# Designing a minibinder against a Pseudonocardia NTF2 family protein

The binder covers a mixed surface on a nuclear transport factor 2 family protein from Pseudonocardia: a polar loop, one face of a helix, and strands bearing aromatic side chains. All structures and binding outcomes here are predictions from modeled complexes, not measurements.

Target sequence: MTDIQAFADRYVAIWNEADPATRRAAVDELWAPDATEYTDTREHRGHAALRERVRSSHDELVADKGYRFHRDGPAHGHHGTVAFRAVMRPAAGGDVEWSALIVARLDDEGRIREDHQFALAP

Starting binder, 69 residues: MEISDEFYDDVFELAKEYGFKNLDELRRRMIIYIFFDGMSPSEFERYVERLLRRGDLRALRRIFRRLRR

The two are predicted to dock like this:
């Protein structure tokens, strides 16, 4: 049985992880090898695409712009699906700049088979 | 690769209809959207330019609502 709160924390933590090798390993562990992440206009399928998608978001938003991602409230789940909210705000302090609802369908090993990131109002 | 100044100027008049006060605000929101969605800056520029050329107002409206968030 996958601990859905721990899953949500691991999901959010990967986006904040500054070490490239650690971040890449976390992508490979979190998503199944042929998994797809869906965003507003993009599909990111497979580990190579997911590594680059996570790297780009981290490098540009976290490392360069000083934002940080946080889970917003508890995760919920049933039938192999986990849903939770995440927010982005300046690490130095300030208002939420972006909010998302993440919905992830997991395989029997607790890895993401598919996930969606839905942009929400802050 | 960076989004061109001409692109920002072209888009900003439309963006004002969605409540953007100045180019700095628009640039900041676009950077957030681009990297949250997983596009490159050049991919986003080409995507929006295509929508403008086609007059796809529904898709443009959706994008600007996302940017405003």
């Amino acid at each position: 049985m996958t601990d859905i709160q721990a899953f949500a924390d691991r999901y959010v933590a990967i986006w904040n992880e500054a070490d490239p090798a650690t971040r890449r390993a976390a992508v490979d562990e979190l998503w199944a090898p042929d998994a797809t992440e869906y965003t507003d206009t993009r599909e990111h399928r497979g580990h190579a695409a997911l590594r680059e998608r996570v790297r780009s978001s981290h490098d540009e938003l976290v490392a360069d712009k000083g934002y940080r991602f946080h889970r917003d409230g508890p995760a919920h789940g049933h039938h192999g699906t986990v849903a939770f909210r995440a927010v982005m705000r300046p690490a130095a302090g300030g208002d939420v700049e972006w909010s998302a609802l993440i919905v992830a369908r997991l395989d029997d090993e607790g890895r993401i088979r598919e996930d969606h990131q839905f942009a929400l109002a802050p | 690769m960076e989004i061109s100044d001409e692109f920002y100027d072209d888009v900003f008049e439309l963006a004002k209809e969605y409540g953007f006060k100045n180019l700095d605000e628009l640039r900041r929101r676009m950077i957030i959207y681009i990297f949250f969605d997983g596009m490159s800056p050049s991919e986003f520029e080409r995507y929006v330019e295509r929508l403008l050329r086609r007059g796809d107002l529904r898709a443009l409206r959706r994008i600007f609502r996302r940017l405003r968030r």

Mutations always refer to the binder. Each variant is built on, and compared with, the working design, the best so far.

## Helix 2 and the target's polar loop

We begin with F36->W + D37->R. The binder's F36 packs against target W98, A100 and Q117, while its D37 hydrogen-bonds to target T39, D40, T41 and H44. The complex is likely far looser than with the working design. No reliable binding mode emerges; either the bulkier ring or the long, positive arginine may fit poorly.

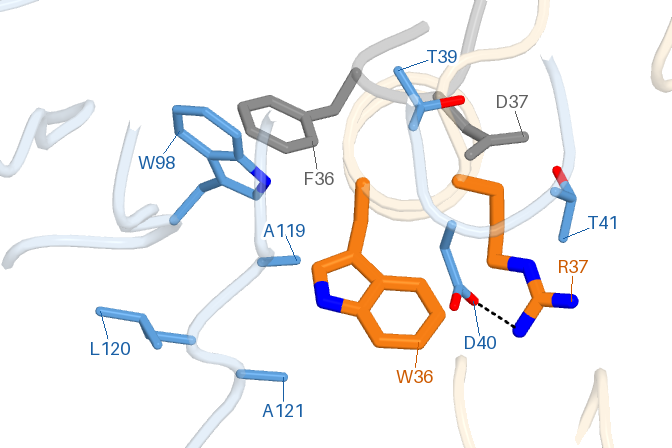
F36->W + D37->R near target T39, D40, T41 and W98, with old side chains gray, new ones orange and target residues blue. Throughout, dashed lines are the polar contacts of just the one model drawn; the text counts only contacts that most of the models share.

In R29->Q + Y33->D + F35->K, the original arginine forms a salt bridge with target E97, the tyrosine contacts target D40 and W98, and the phenylalanine rests on target E60 and L61. Together these mutations are predicted to impair binding severely. The model cannot place the binder confidently, perhaps because two aromatic surfaces give way to charges.

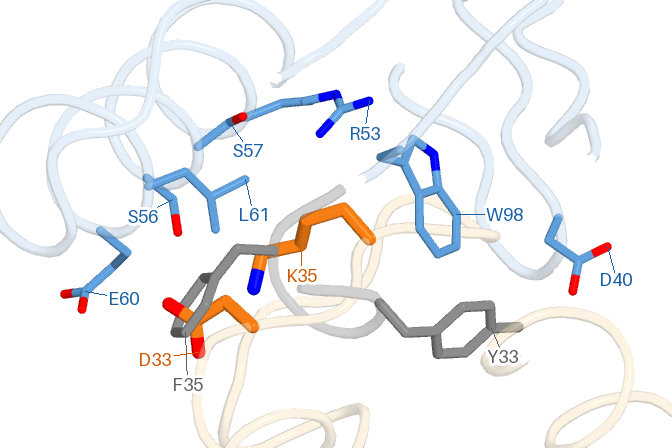
Y33->D and F35->K, overlaid on the earlier pose, near target D40, E60, L61 and W98.

R29->Q + D37->G alters the binder's links to target E97 and the T39–T41 loop. This binder is expected to underperform the working design by far. Its position is uncertain, but glutamine lacks the charge for a salt bridge, and glycine has no side chain to accept hydrogen bonds.

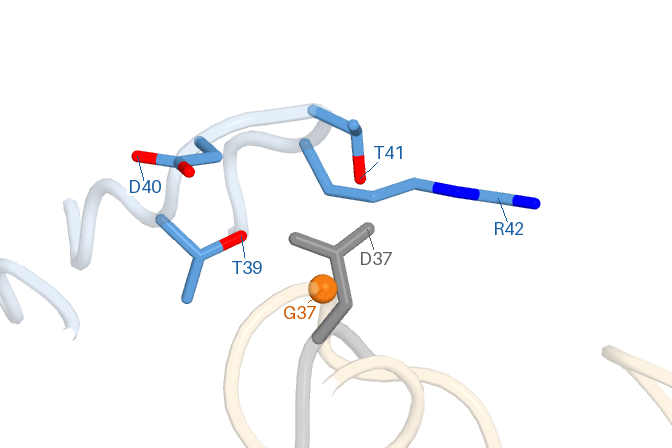
D37->G beside target T39, D40, T41 and R42.

E43->D shortens a helix 3 residue that pairs with target R42. Predicted binding is on par with the working design, which stays unchanged. Aspartate hardly reaches the arginine, suggesting that this salt bridge contributes little.

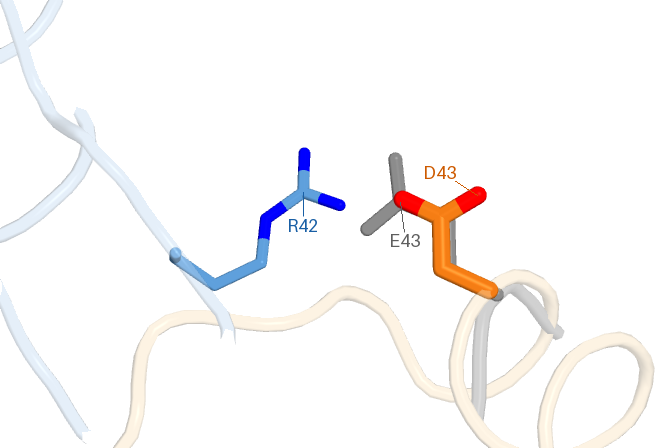
E43->D beside target R42.

I32->L + D37->F changes an isoleucine nestled against target Y67, M88 and W98, along with the loop-binding aspartate. Introducing the pair sharply lowers predicted affinity. No dependable pose remains, and either mutation could be responsible.

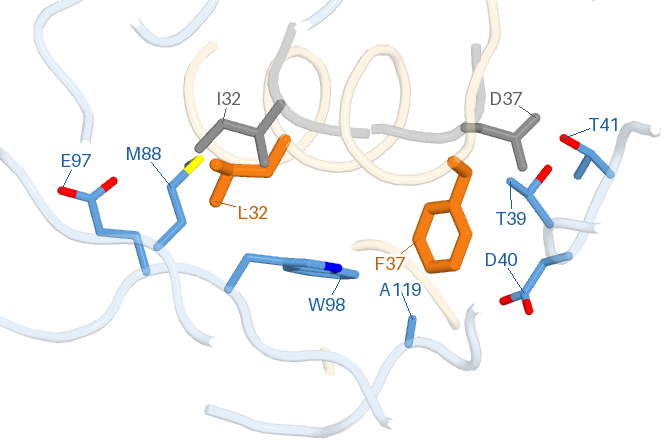
I32->L + D37->F near target T39, D40, T41, M88 and W98.

D37->L alone replaces the carboxylate bonded to the hydroxyls of target T39 and T41 and the backbone of target D40 and T41. The predicted verdict is a greatly impaired binder, with no settled pose. Leucine branches like aspartate but cannot accept hydrogen bonds, so this network probably matters, despite the like charge of target D40 nearby.

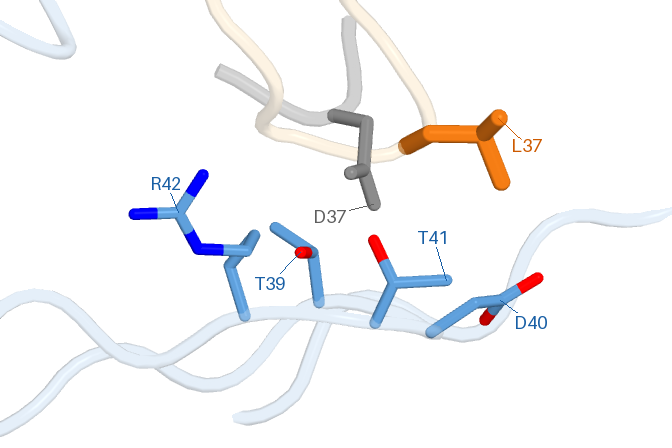
D37->L beside target T39, D40, T41 and R42.

I32->L + Y33->N + R66->L changes two residues touching target W98 and an arginine paired with target D40. The complex is likely much looser than with the working design. Without a trustworthy pose, we cannot divide the loss among the three.

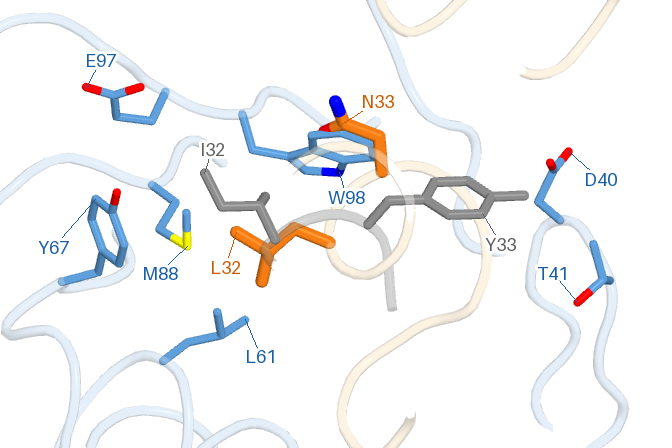
I32->L and Y33->N, overlaid on the earlier pose, near target D40, Y67, M88 and W98.

## The C-terminus and the flanks of the site

R69->L changes the binder's terminal residue, which only grazes target E97, A121 and P122. The mutation is predicted to improve binding and enters the working design. Leucine settles against target A119, L120 and A121, a nonpolar stretch that plausibly suits it better than a charged side chain.

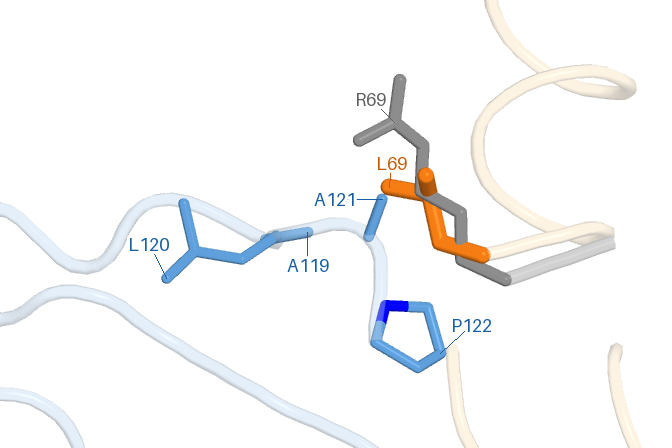
R69->L beside target A119, L120, A121 and P122.

F35->I + E43->D replaces the ring lying on target E60 and L61 and the glutamate paired with target R42. This binder is expected to underperform the working design. Isoleucine still touches that helix, but its backbone hydrogen bond moves from target R53 to S57, and the binder's I32 loses target Y67. Since E43->D alone appeared neutral earlier, losing the ring is the likelier cause.

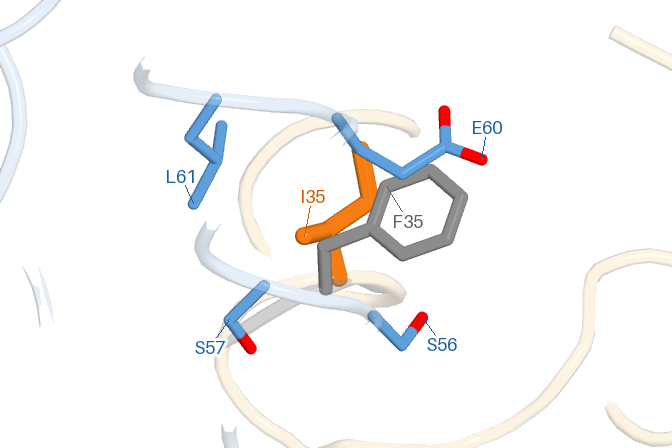
F35->I beside target S56, S57, E60 and L61.

Y47->E changes a helix 3 tyrosine that touched target T41 in the starting design but now has no stable partner. Modeled binding is about equal to that of the working design, so the mutation is not kept. Glutamate finds no partner either, consistent with a peripheral position.

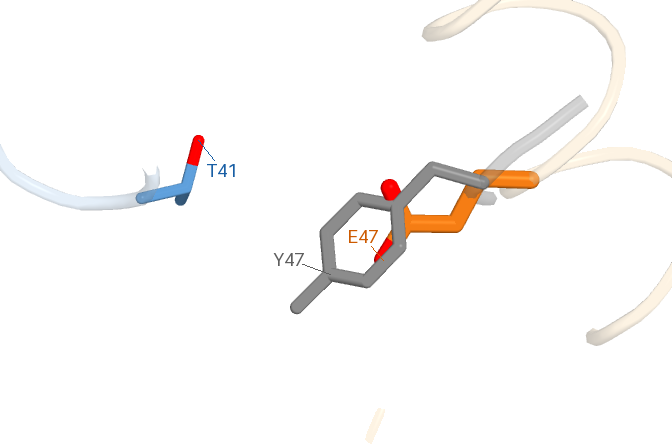
Y47->E near target T41.

R29->K + D37->Q changes an arginine hydrogen-bonded to the backbone of target E97 and the aspartate holding the loop. Introducing both greatly lowers predicted affinity, leaving no convincing pose. The replacements are polar, but their different reach and geometry may not suit these partners.

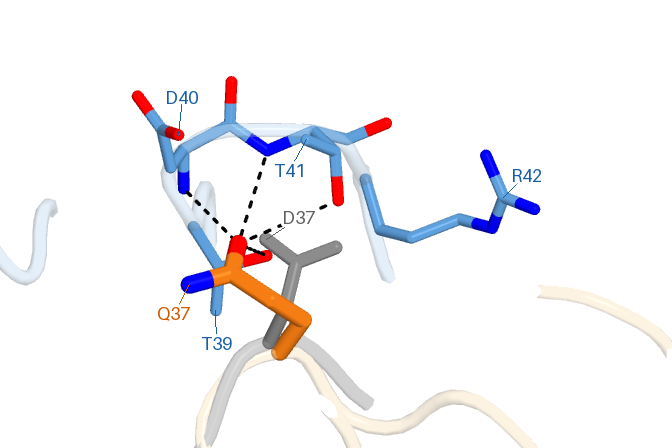
D37->Q beside target T39, D40, T41 and R42.

## The center of helix 2 and its neighbors

In E13->R + F36->A + Y47->E, only the phenylalanine has steady target contacts, packing against W98, A100, Q117 and A119. The predicted verdict is an improved binder, and all three mutations join the working design. Alanine keeps target W98 and the backbone bond to target R53, while the binder's F35 gains a backbone bond to target S57. The other two new residues make no lasting contact. A smaller side chain may let helix 2 sit more comfortably, although changes in the binder's charge could also contribute.

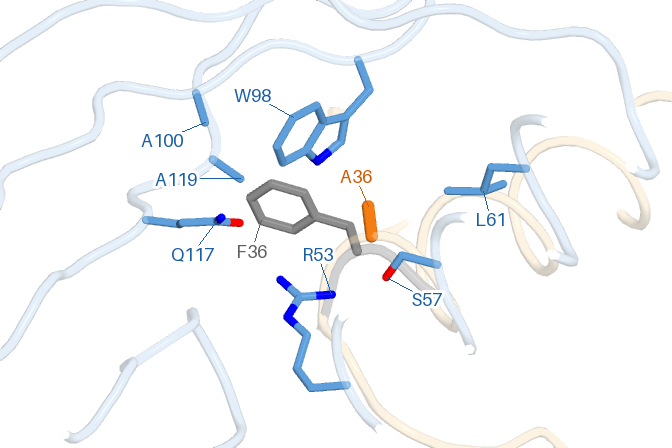
F36->A near target R53, W98, A100, Q117 and A119.

A36->V + R66->M changes that alanine against target W98 and the arginine paired with target D40. The complex is likely tighter, and this variant becomes the working design. Valine retains W98 and adds a backbone hydrogen bond to target Q117. Methionine packs against target D40, whose salt bridge passes to the binder's R62. Better filling of space may explain the gain, but neither mutation is tested alone.

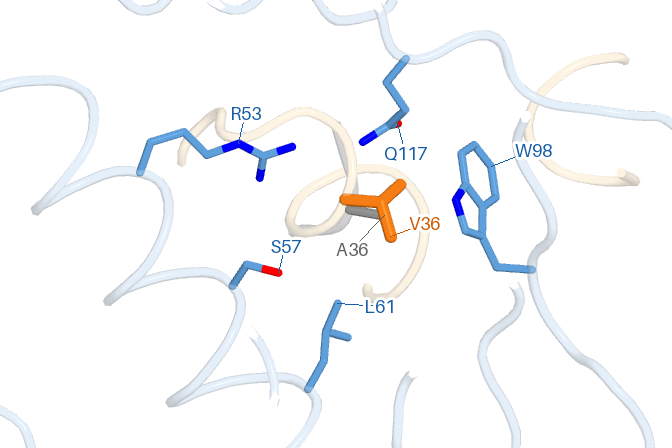
A36->V near target R53, S57, L61, W98 and Q117.

F35->V + D37->Q revisits the ring on target E60 and L61 and the aspartate at the loop. These mutations are predicted to impair binding. Valine still touches the helix and glutamine still bonds to the loop, but the bonds to target S57 and H44 disappear. The binder's I32 also loses target W98, and its Y33 loses target D40, suggesting a poorer overall fit.

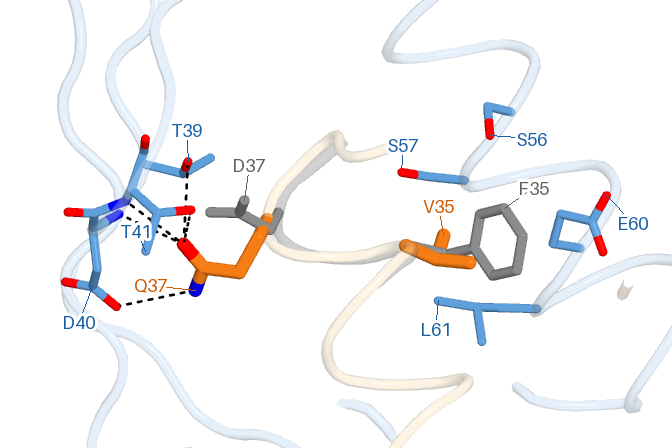
F35->V + D37->Q near target T39, D40, T41, E60 and L61.

R29->K + V36->A + D37->Q alters contacts with target E97, W98 and the loop, respectively. This binder is expected to fall far short of the working design. Lysine has no steady partner, alanine makes only glancing contact, and glutamine keeps just part of the network. The binder's Y33 and R62 also release target D40, so several losses probably add up.

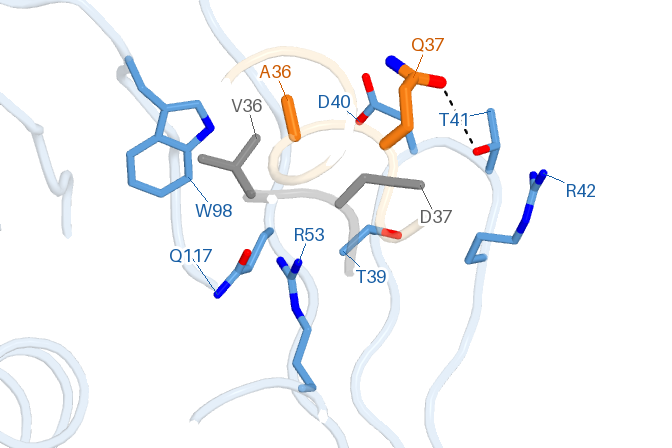
V36->A + D37->Q near target T39, D40, T41, W98 and Q117.

I32->L alone moves a branch point in the side chain packed against target Y67, M88 and W98. Predicted binding is much weaker than that of the working design. Leucine keeps Y67 and M88 but loses W98. Shape evidently matters here as well as hydrophobicity, though one lost contact may not explain so large a drop.

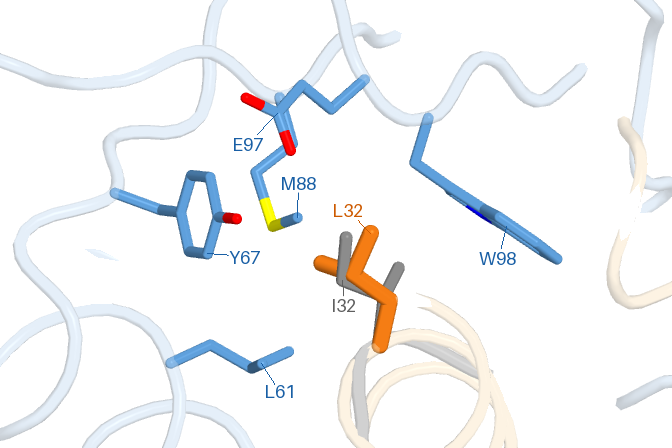
I32->L near target Y67, M88 and W98.

R28->K + F35->V + F44->I changes an arginine paired with target E97, the ring on target E60 and L61, and a helix 3 phenylalanine without steady target contact. Introducing them lowers predicted affinity steeply, and no reliable pose results. Lost contacts or disturbed packing within the binder could be responsible.

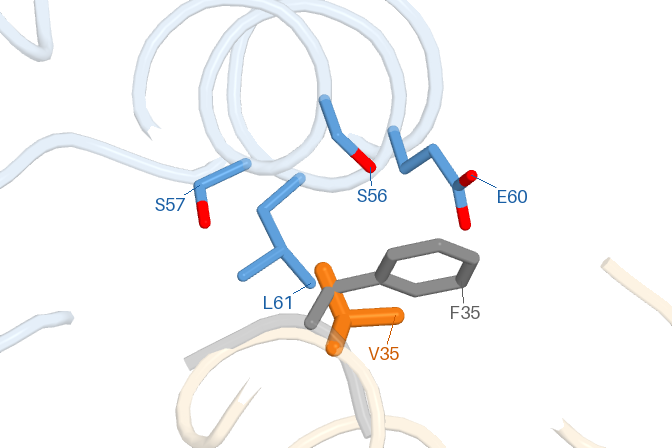
F35->V beside target S56, S57, E60 and L61.

## The interface as a whole

The best design carries E13->R + F36->V + Y47->E + R66->M + R69->L. Its modeled interface is confident, and it is predicted to bind far better than the starting design.

Final sequence: MEISDEFYDDVFRLAKEYGFKNLDELRRRMIIYIFVDGMSPSEFEREVERLLRRGDLRALRRIFRMLRL

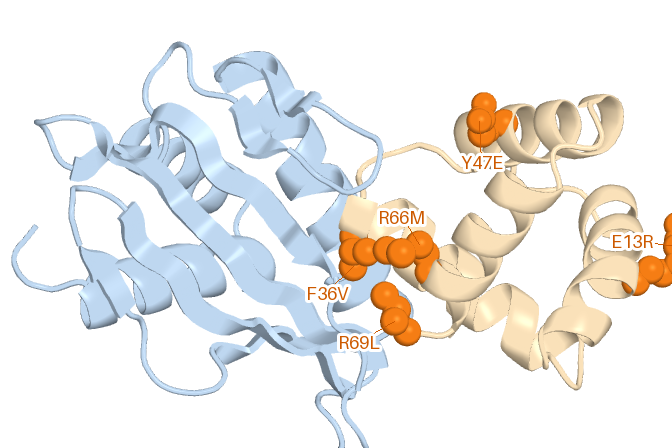
The final complex, with the target pale blue, the binder pale orange and side chains differing from the start as orange spheres.

The predictions favor an interface carried by helix 2, with aspartate at binder position 37 to hydrogen-bond the target's T39–T41 loop and isoleucine at 32 against target Y67, M88 and W98. They also favor leucine at 69 against the target's nonpolar A119–A121 stretch.

With less certainty, because these positions change only in combinations, they favor phenylalanine at binder position 35 on target E60 and L61, and a compact nonpolar residue at 36 beside target W98. The same caution applies to keeping the binder's R28 and R29 at target E97, and its Y33 and M66 at target D40. Binder positions 43 and 47 appear tolerant of the changes tried.

The changes to avoid, by these predictions, are replacing the binder's D37, especially with a nonpolar residue, swapping its I32 for leucine, and probably giving up the ring of its F35.